The target is a peptidase S24/S26A/S26B/S26C domain-containing protein from the Bacteroidota/Chlorobiota group.

Target sequence: MSKGKYISNVSEIIQIDEELEVPIYSTSFTAGQGVNVMDGIEKETIPKLKDIKPNGTYLIRISGDSMEPKLTLGDIVIVDTTITNFKSGDVVAVCLNGDYIVKIYDPGSLCLYLSSFNQDYEPIRVYEEDECIILGKATKYIRDI

Starting minibinder: MTLDEGIKIVKEKYRKMYPEEFKEIGESQLDYFERTVRETGDPPPNLLKNLKDARLLKRLRRQ

Predicted starting complex, target first:
Amino acid sequence: MSKGKYISNVSEIIQIDEELEVPIYSTSFTAGQGVNVMDGIEKETIPKLKDIKPNGTYLIRISGDSMEPKLTLGDIVIVDTTITNFKSGDVVAVCLNGDYIVKIYDPGSLCLYLSSFNQDYEPIRVYEEDECIILGKATKYIRDI
Amino acid sequence: MTLDEGIKIVKEKYRKMYPEEFKEIGESQLDYFERTVRETGDPPPNLLKNLKDARLLKRLRRQ
Repeated sequence: MSKGKYISNVSEIIQIDEELEVPIYSTSFTAGQGVNVMDGIEKETIPKLKDIKPNGTYLIRISGDSMEPKLTLGDIVIVDTTITNFKSGDVVAVCLNGDYIVKIYDPGSLCLYLSSFNQDYEPIRVYEEDECIILGKATKYIRDI
Repeated sequence: MTLDEGIKIVKEKYRKMYPEEFKEIGESQLDYFERTVRETGDPPPNLLKNLKDARLLKRLRRQ
């Protein structure tokens, strides 16, 4: 154990031997500010981590502040579209009435709410006439230092 | 209209909502949707929050 002038903040060094190419939206998914994203066919390279599935994983770039402080402008969010069941508090990628947004899955007793980490944003109530598709669960994000 | 016809109409409506990047996953999710509606009468949690469509399919299934 190192004793002396500093304390290590590293518990493990992990080598990444493989990379994945996964789809990314070329235009941003706004956190809480619906953006119609029609042309995100580009791919981005990420490390192959044990919890990232090669098929059904999509990357989304955040372009708003409604999910701050958890997600901030420029974050790349990793979405697992193979997850089809959700619990309160999950971060989800959603198509709501043709708008693509990232929000908190917040089911109420009478209706679904899509909430924000940023408390300046009111929860979005999903009404019975709305067309809502939850595309998948956001499981990780990548942020440049 | 029959349940089969109702399911086809709702699936086509939601199929158009998937971005091109999600088309393959969208087809898989729509197949799961159909099985869930046929077996339980309710859509799966990740799809179909349009309550008018859900009520229509539930009515057709009971016929």

All structures and binding outcomes here were predicted by computer, and none was measured.

The first variant, K13N/E21Q/Q29L, changed the binder's first helix, the following loop and its second helix. The starting design had no reliable docking position, so the old residues had no known partners. The swaps were predicted to disfavor complex formation. The variant also lacked a reliable position, leaving no contacts to explain the drop, and the start remained the current lead.

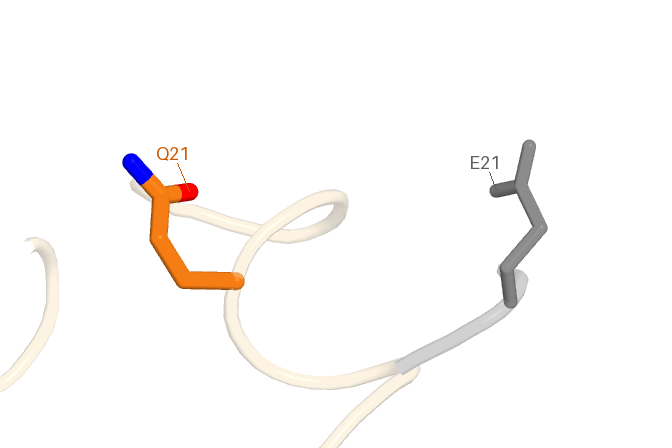
E21Q in overlay, with no target residue near enough to draw; close-ups show old side chains in gray, new ones in orange and target residues in blue. These views use one predicted model apiece and draw its polar contacts as dashes; the text goes by what most predictions agree on, which may be fewer bonds.

N46Q/L51Y changed a loop residue and a third-helix residue, neither with known contacts. Predicted engagement with the target intensified, and this became the current lead. The binder now docked in a defined way: Q46 lay against target T84, while Y51 hydrogen-bonded to the backbone of target G108 and touched S109, L110 and C111. Longer side chains able to hydrogen-bond may have helped, though neither swap was tried alone.

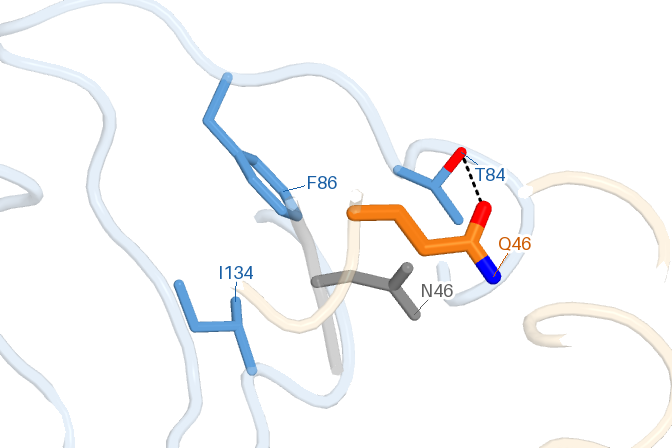
N46Q with target T84, F86 and I134.

L47K/K52R replaced a loop leucine with no consistent partner and a third-helix lysine that rested against target E128. The current lead was predicted to remain by far the better binder. The variant lost its defined docking. Since K52R kept the charge, the new charge at 47 was a plausible cause, but arginine's different shape could also have mattered.

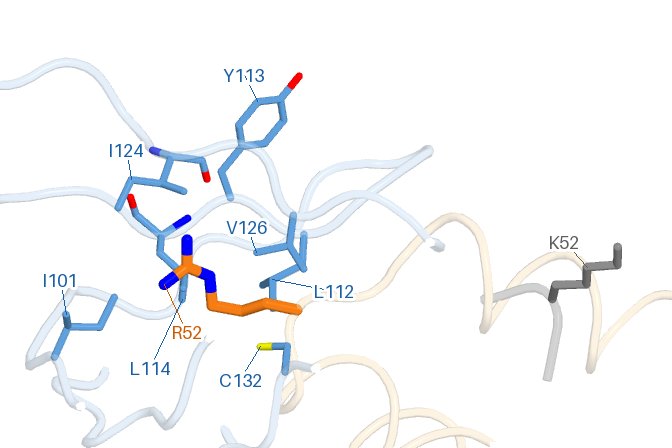
K52R in overlay, near target L112, V126 and C132.

P45N replaced a loop proline that made no lasting target contact. Under this swap, predicted affinity moved sharply downward, and no dependable complex formed in the model. Proline restricts the backbone, so it may have held this version of the loop in a useful shape.

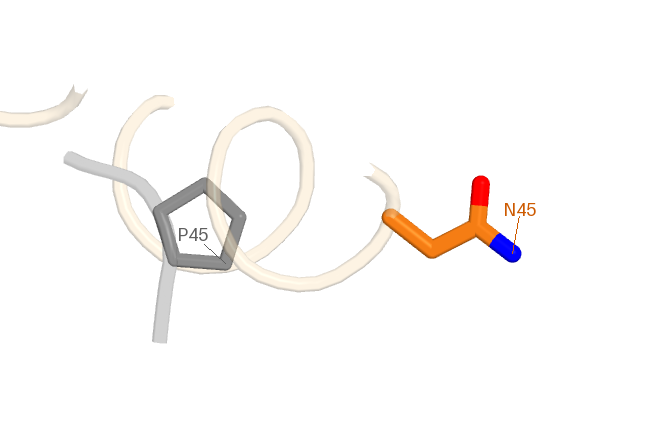
P45N in overlay, with no target residue near enough to draw.

M17E/F22M altered first-helix M17, which touched target E131 and I133, and loop residue F22, which nestled among target Y25, Y58, Y100 and L135. Compared with the current lead, the variant showed a large predicted loss of affinity. Its placement became uncertain. Glutamate could have been repelled by target E131, and methionine probably filled the tyrosine-lined patch less well than a ring.

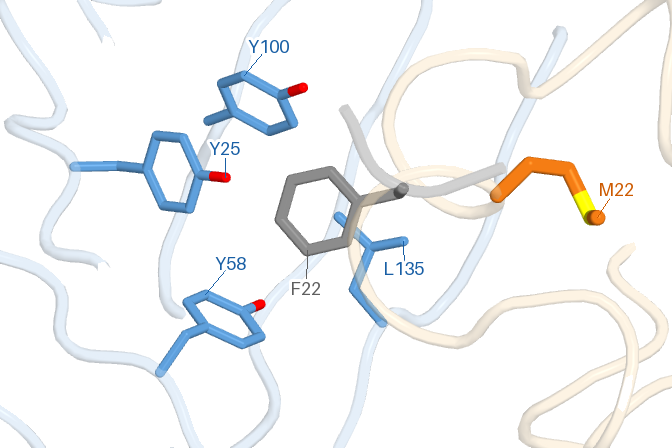
F22M in overlay, with target Y25, Y58, Y100 and L135.

I25T/Q46R changed the binder's second-helix I25, which met target T81, and Q46, which met target T84. The model suggested much looser binding than for the current lead. It could not place the variant reliably. Lost nonpolar surface at 25 or a bulky charge at 46 could have been responsible.

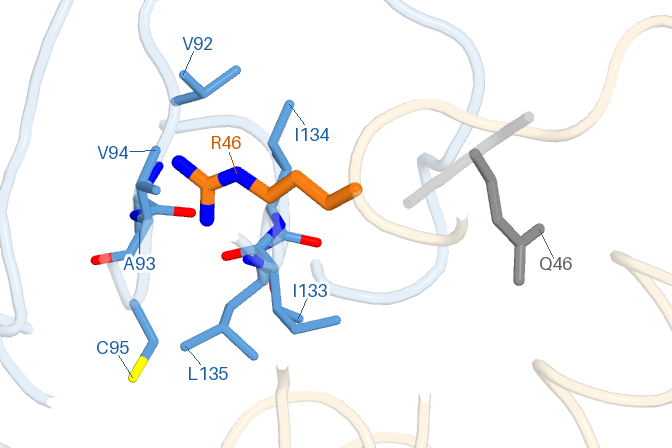
Q46R in overlay, near target V94, I133, I134 and L135.

Y18R replaced a loop tyrosine lying across target I133 and L135. The swap was predicted to strongly disfavor complex formation. Defined docking disappeared, probably because these nonpolar strand residues suited a flat ring better than a flexible, charged chain.

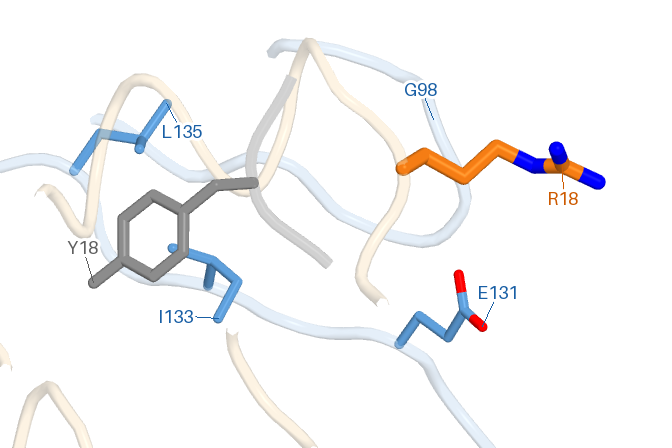
Y18R in overlay, with target E131, I133 and L135.

I25S/L47Y shrank the binder residue touching target T81 and put a ring in place of a leucine with no regular partner. Predicted engagement faded greatly. No trustworthy arrangement emerged. Serine may have offered too little nonpolar surface, or tyrosine may have crowded the loop.

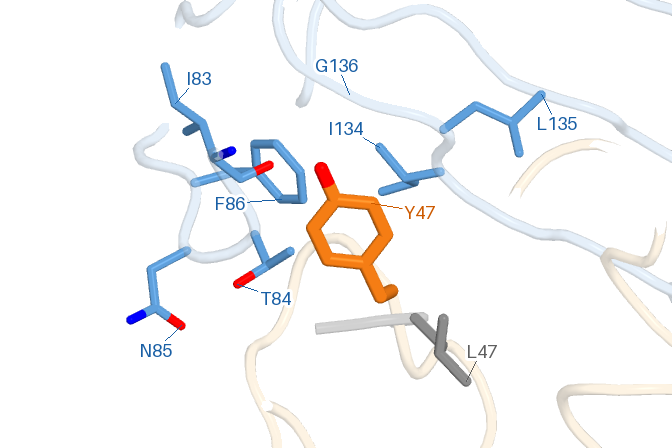
L47Y in overlay, near target T84, F86 and I134.

E21Y/I25L changed loop residue E21, which touched target Y25 and I41 and hydrogen-bonded to Y100, along with the isoleucine at target T81. The current lead was expected to stay the better binder. The variant's docking was unresolved. Losing the carboxylate that bonded to target Y100 was one possible cause, and altered branching at 25 another.

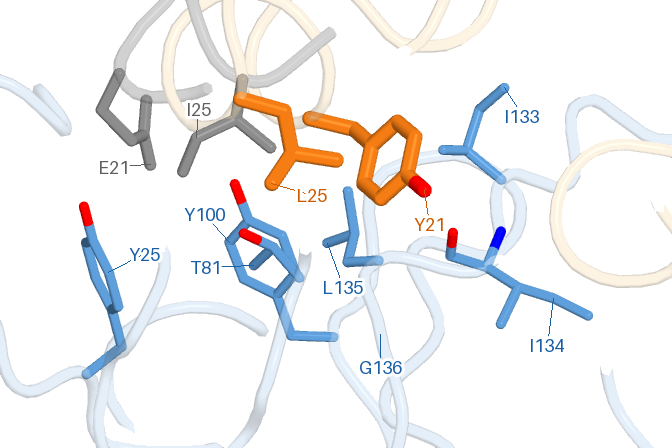
E21Y/I25L in overlay, with target Y25, T81 and Y100.

P45N/Q46N/L48V reworked one binder loop, where P45 had no steady partner, Q46 touched target T84, and L48 grazed target Y105, L112 and I134. Predicted affinity moved sharply upward, making this the current lead. N45 formed backbone hydrogen bonds with target T84 and N85, lay against N85 and F86, and bonded to the F86 backbone and to Y105. N46 paired its backbone with target T84 and I134 and touched F86, while V48 made no lasting contact. Elsewhere, binder I25 reached target Y58, and binder P44 replaced Y32 against target T84.

P45N had been harmful alone, so its value apparently depended on its neighbors. Unlike proline, asparagine has a backbone NH to donate, and the shorter residues at 46 and 48 may have let the loop come close enough to use it.

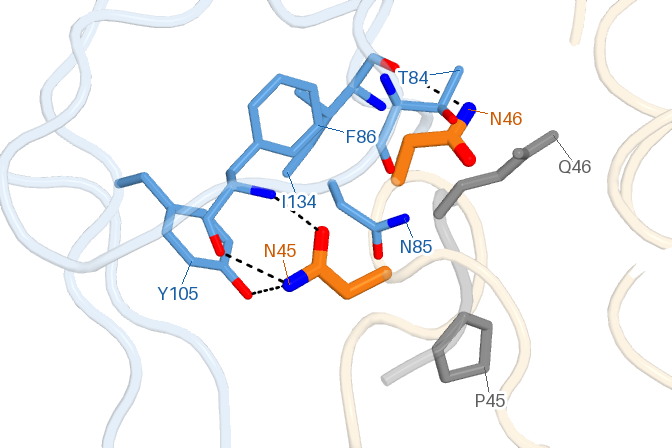
P45N and Q46N with target T84, N85, F86, Y105 and I134.

Y14W/N45S enlarged a first-helix tyrosine that brushed target C132 and I133, and shortened the asparagine bonded to target T84, N85, F86 and Y105. Against the current lead, the variant showed a steep loss of predicted affinity. It no longer docked reliably. Serine probably could not reproduce the amide's hydrogen bonds, although tryptophan's bulk may have contributed.

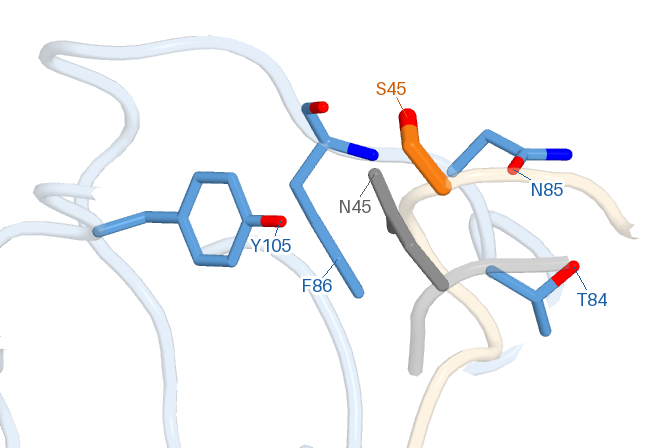
N45S in overlay, with target T84, N85, F86 and Y105.

P19R/I25V changed a loop proline resting on target C95 and Y100 and the isoleucine against target Y58 and T81. The modeled complex suggested looser binding. Both new residues kept those partners, and R19 added a hydrogen bond to the backbone of target G98. The contacts did not explain the decline; lost proline rigidity or valine's smaller surface might have.

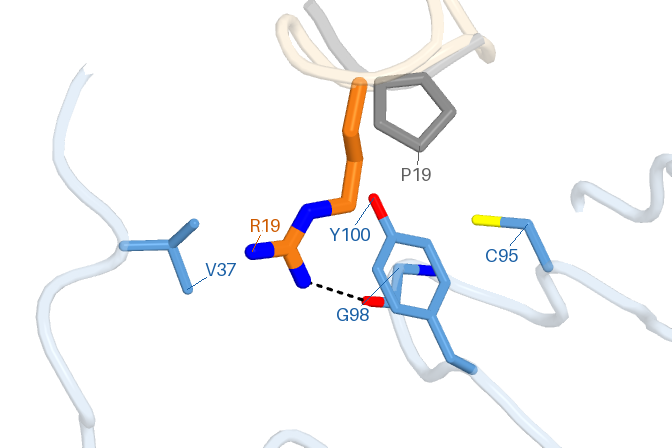
P19R with target V37, C95, G98 and Y100.

Y51L replaced the third-helix tyrosine, by then only skimming target G108 and L110. It was predicted to disfavor complex formation heavily. The binder's position became undefined, more than such faint contacts could account for. The ring may have supported the binder's own structure.

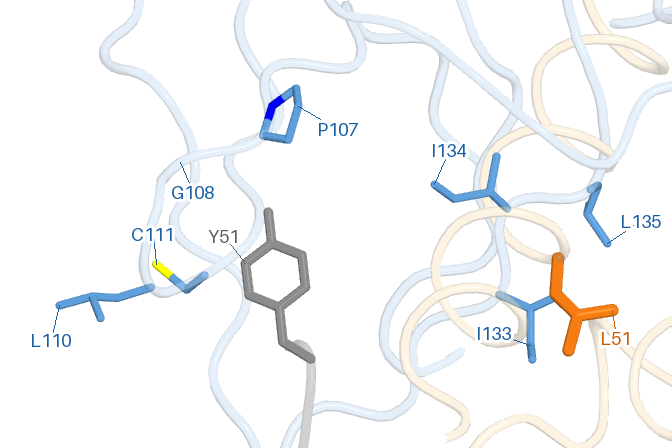
Y51L in overlay, near target G108, L110 and C111.

M17A/E21D shortened the methionine against target E131 and I133 and the glutamate that touched target Y25 and bonded to Y100. Predicted engagement faded. A17 kept only target I133, while D21 lost the hydrogen bond and just grazed target Y25, M38 and I41. Since aspartate retained the charge, reach seemed to matter, at one or both positions.

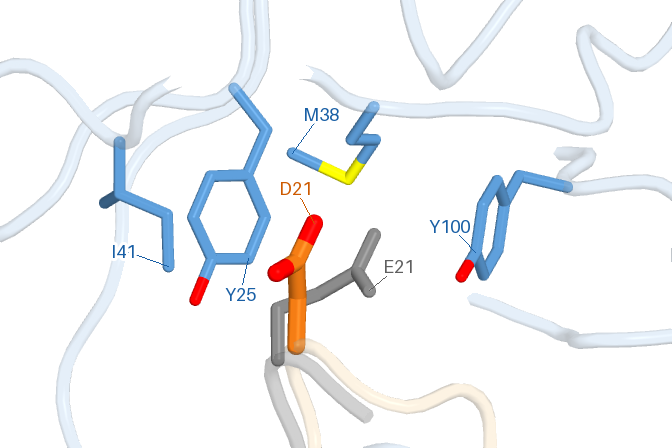
E21D with target Y25, M38, I41 and Y100.

D42E/K49L changed two loop residues: D42 had no consistent partner, and K49 lay along target L112, V126 and C132. The variant was predicted to outperform the current lead and replaced it. E42 still had no partner, and L49 only brushed target D130. The binder shifted, so that its K13 formed a salt bridge with target E131 and its Y14 also met E131, while binder P19 left target C95, and E21 and F22 lost their contacts with target Y100. Removing a charge from a nonpolar patch may have helped, but this mixed exchange gave no clear explanation.

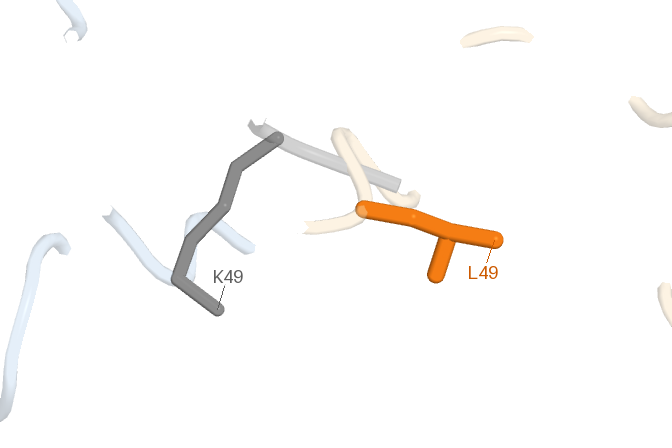
K49L in overlay, with no target residue near enough to draw.

E20P replaced a glutamate with no lasting contact in the loop after the first helix. Predicted affinity moved upward, and the variant became the current lead. P20 made no steady contact either, but its neighbors regained theirs: P19 with target C95, and E21 and F22 with target Y100. Binder K13 and Y14 left target E131. Proline probably stiffened the loop in a shape that presented those neighbors well.

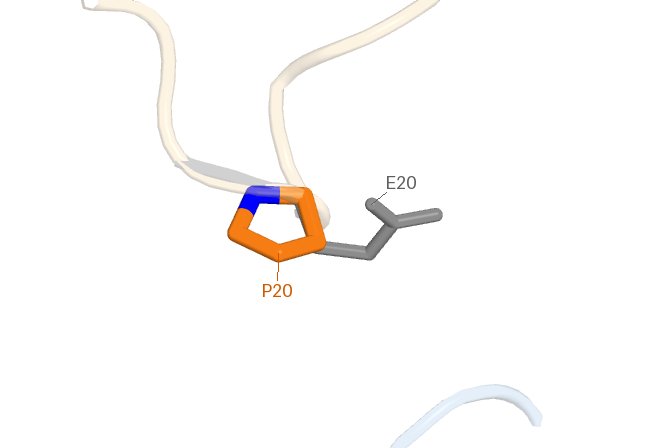
E20P in overlay, with no target residue near enough to draw.

Y18F/F22G/N45H altered the tyrosine on target I133 and L135, the phenylalanine among the target's tyrosines, and the asparagine bonded to target T84, N85, F86 and Y105. Relative to the current lead, the predicted loss of affinity was large. F18 kept its partners, but G22 merely grazed target Y58, and H45 touched only target N85, without hydrogen bonds. The binder shifted, restoring its K13 salt bridge to target E131 and losing E21's bond to target Y100. The changes at 22 and 45 were the likelier causes.

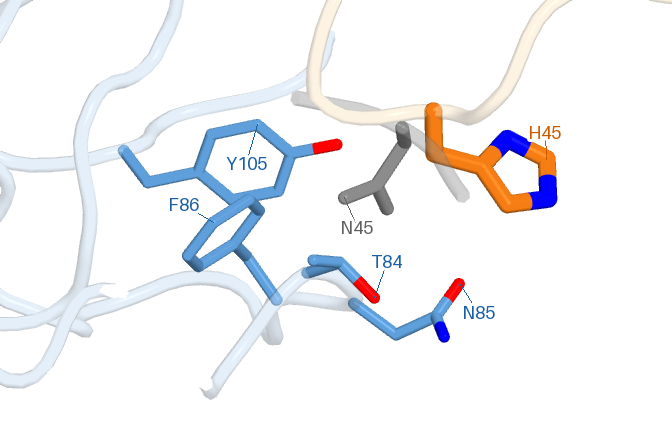
N45H with target T84, N85, F86 and Y105.

S28I/Y51L changed a second-helix serine with no regular partner and the tyrosine whose backbone now bonded to target E128. The model suggested that this loosened binding. I28 found no partner, while L51 touched target E128 and kept a backbone bond to it. Binder P19, E21 and F22 again lost contacts at target C95 and Y100, as binder K13 and Y14 returned to target E131. Given the earlier Y51L result, the missing ring was the likelier cause, perhaps acting indirectly.

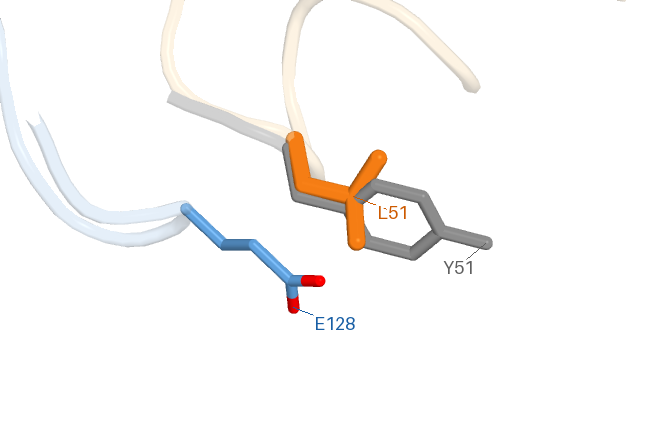
Y51L in overlay, with target E128.

The best design overall was the E20P variant, which differed from the start by E20P/D42E/P45N/L48V/K49L/L51Y, position 46 having returned to asparagine. It had a confidently modeled interface and was predicted to bind far better than the start.

Final sequence: MTLDEGIKIVKEKYRKMYPPEFKEIGESQLDYFERTVRETGEPPNNLVLNYKDARLLKRLRRQ

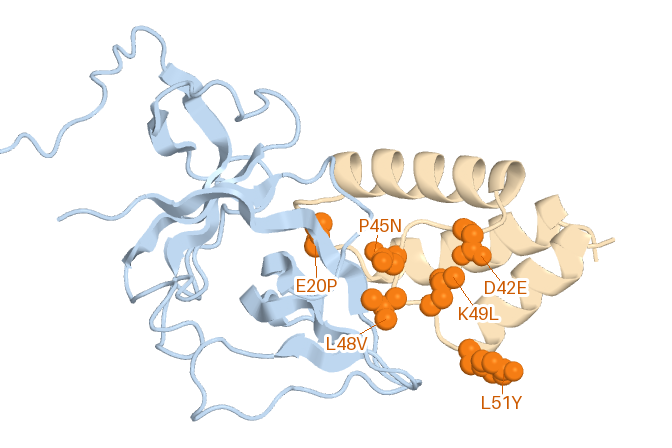
The final complex, with the target in pale blue, the binder in pale orange and side chains that differ from the start as orange spheres.

The predictions favored a binder that gripped this target with two loops. The first supplied nonpolar cover and rings: M17 against target E131 and I133, a ring at 18 over target I133 and L135, and F22 among target Y25, Y58, Y100 and L135. Prolines at 19 and 20 appeared to steady it, with E21 long enough to bond to target Y100. Nearby, binder I25 met target T81, and every variant replacing it fared worse, though always alongside another swap.

The second loop supplied hydrogen bonds. Its favored combination was N45, bonding to target T84, N85, F86 and Y105, with N46 pairing to the backbone of target T84 and I134. In the final complex, V48 also paired with the backbone of target C132 and sat against L112 and I134. Tyrosine was preferred to leucine at binder position 51.

The predictions argued against arginine at 18 and against variants that removed the ring at 22, shortened 17 and 21, or replaced the established N45. They also discouraged judging loop residues by direct contacts alone, since P20 helped without any and P45N paid off only when its neighbors changed too.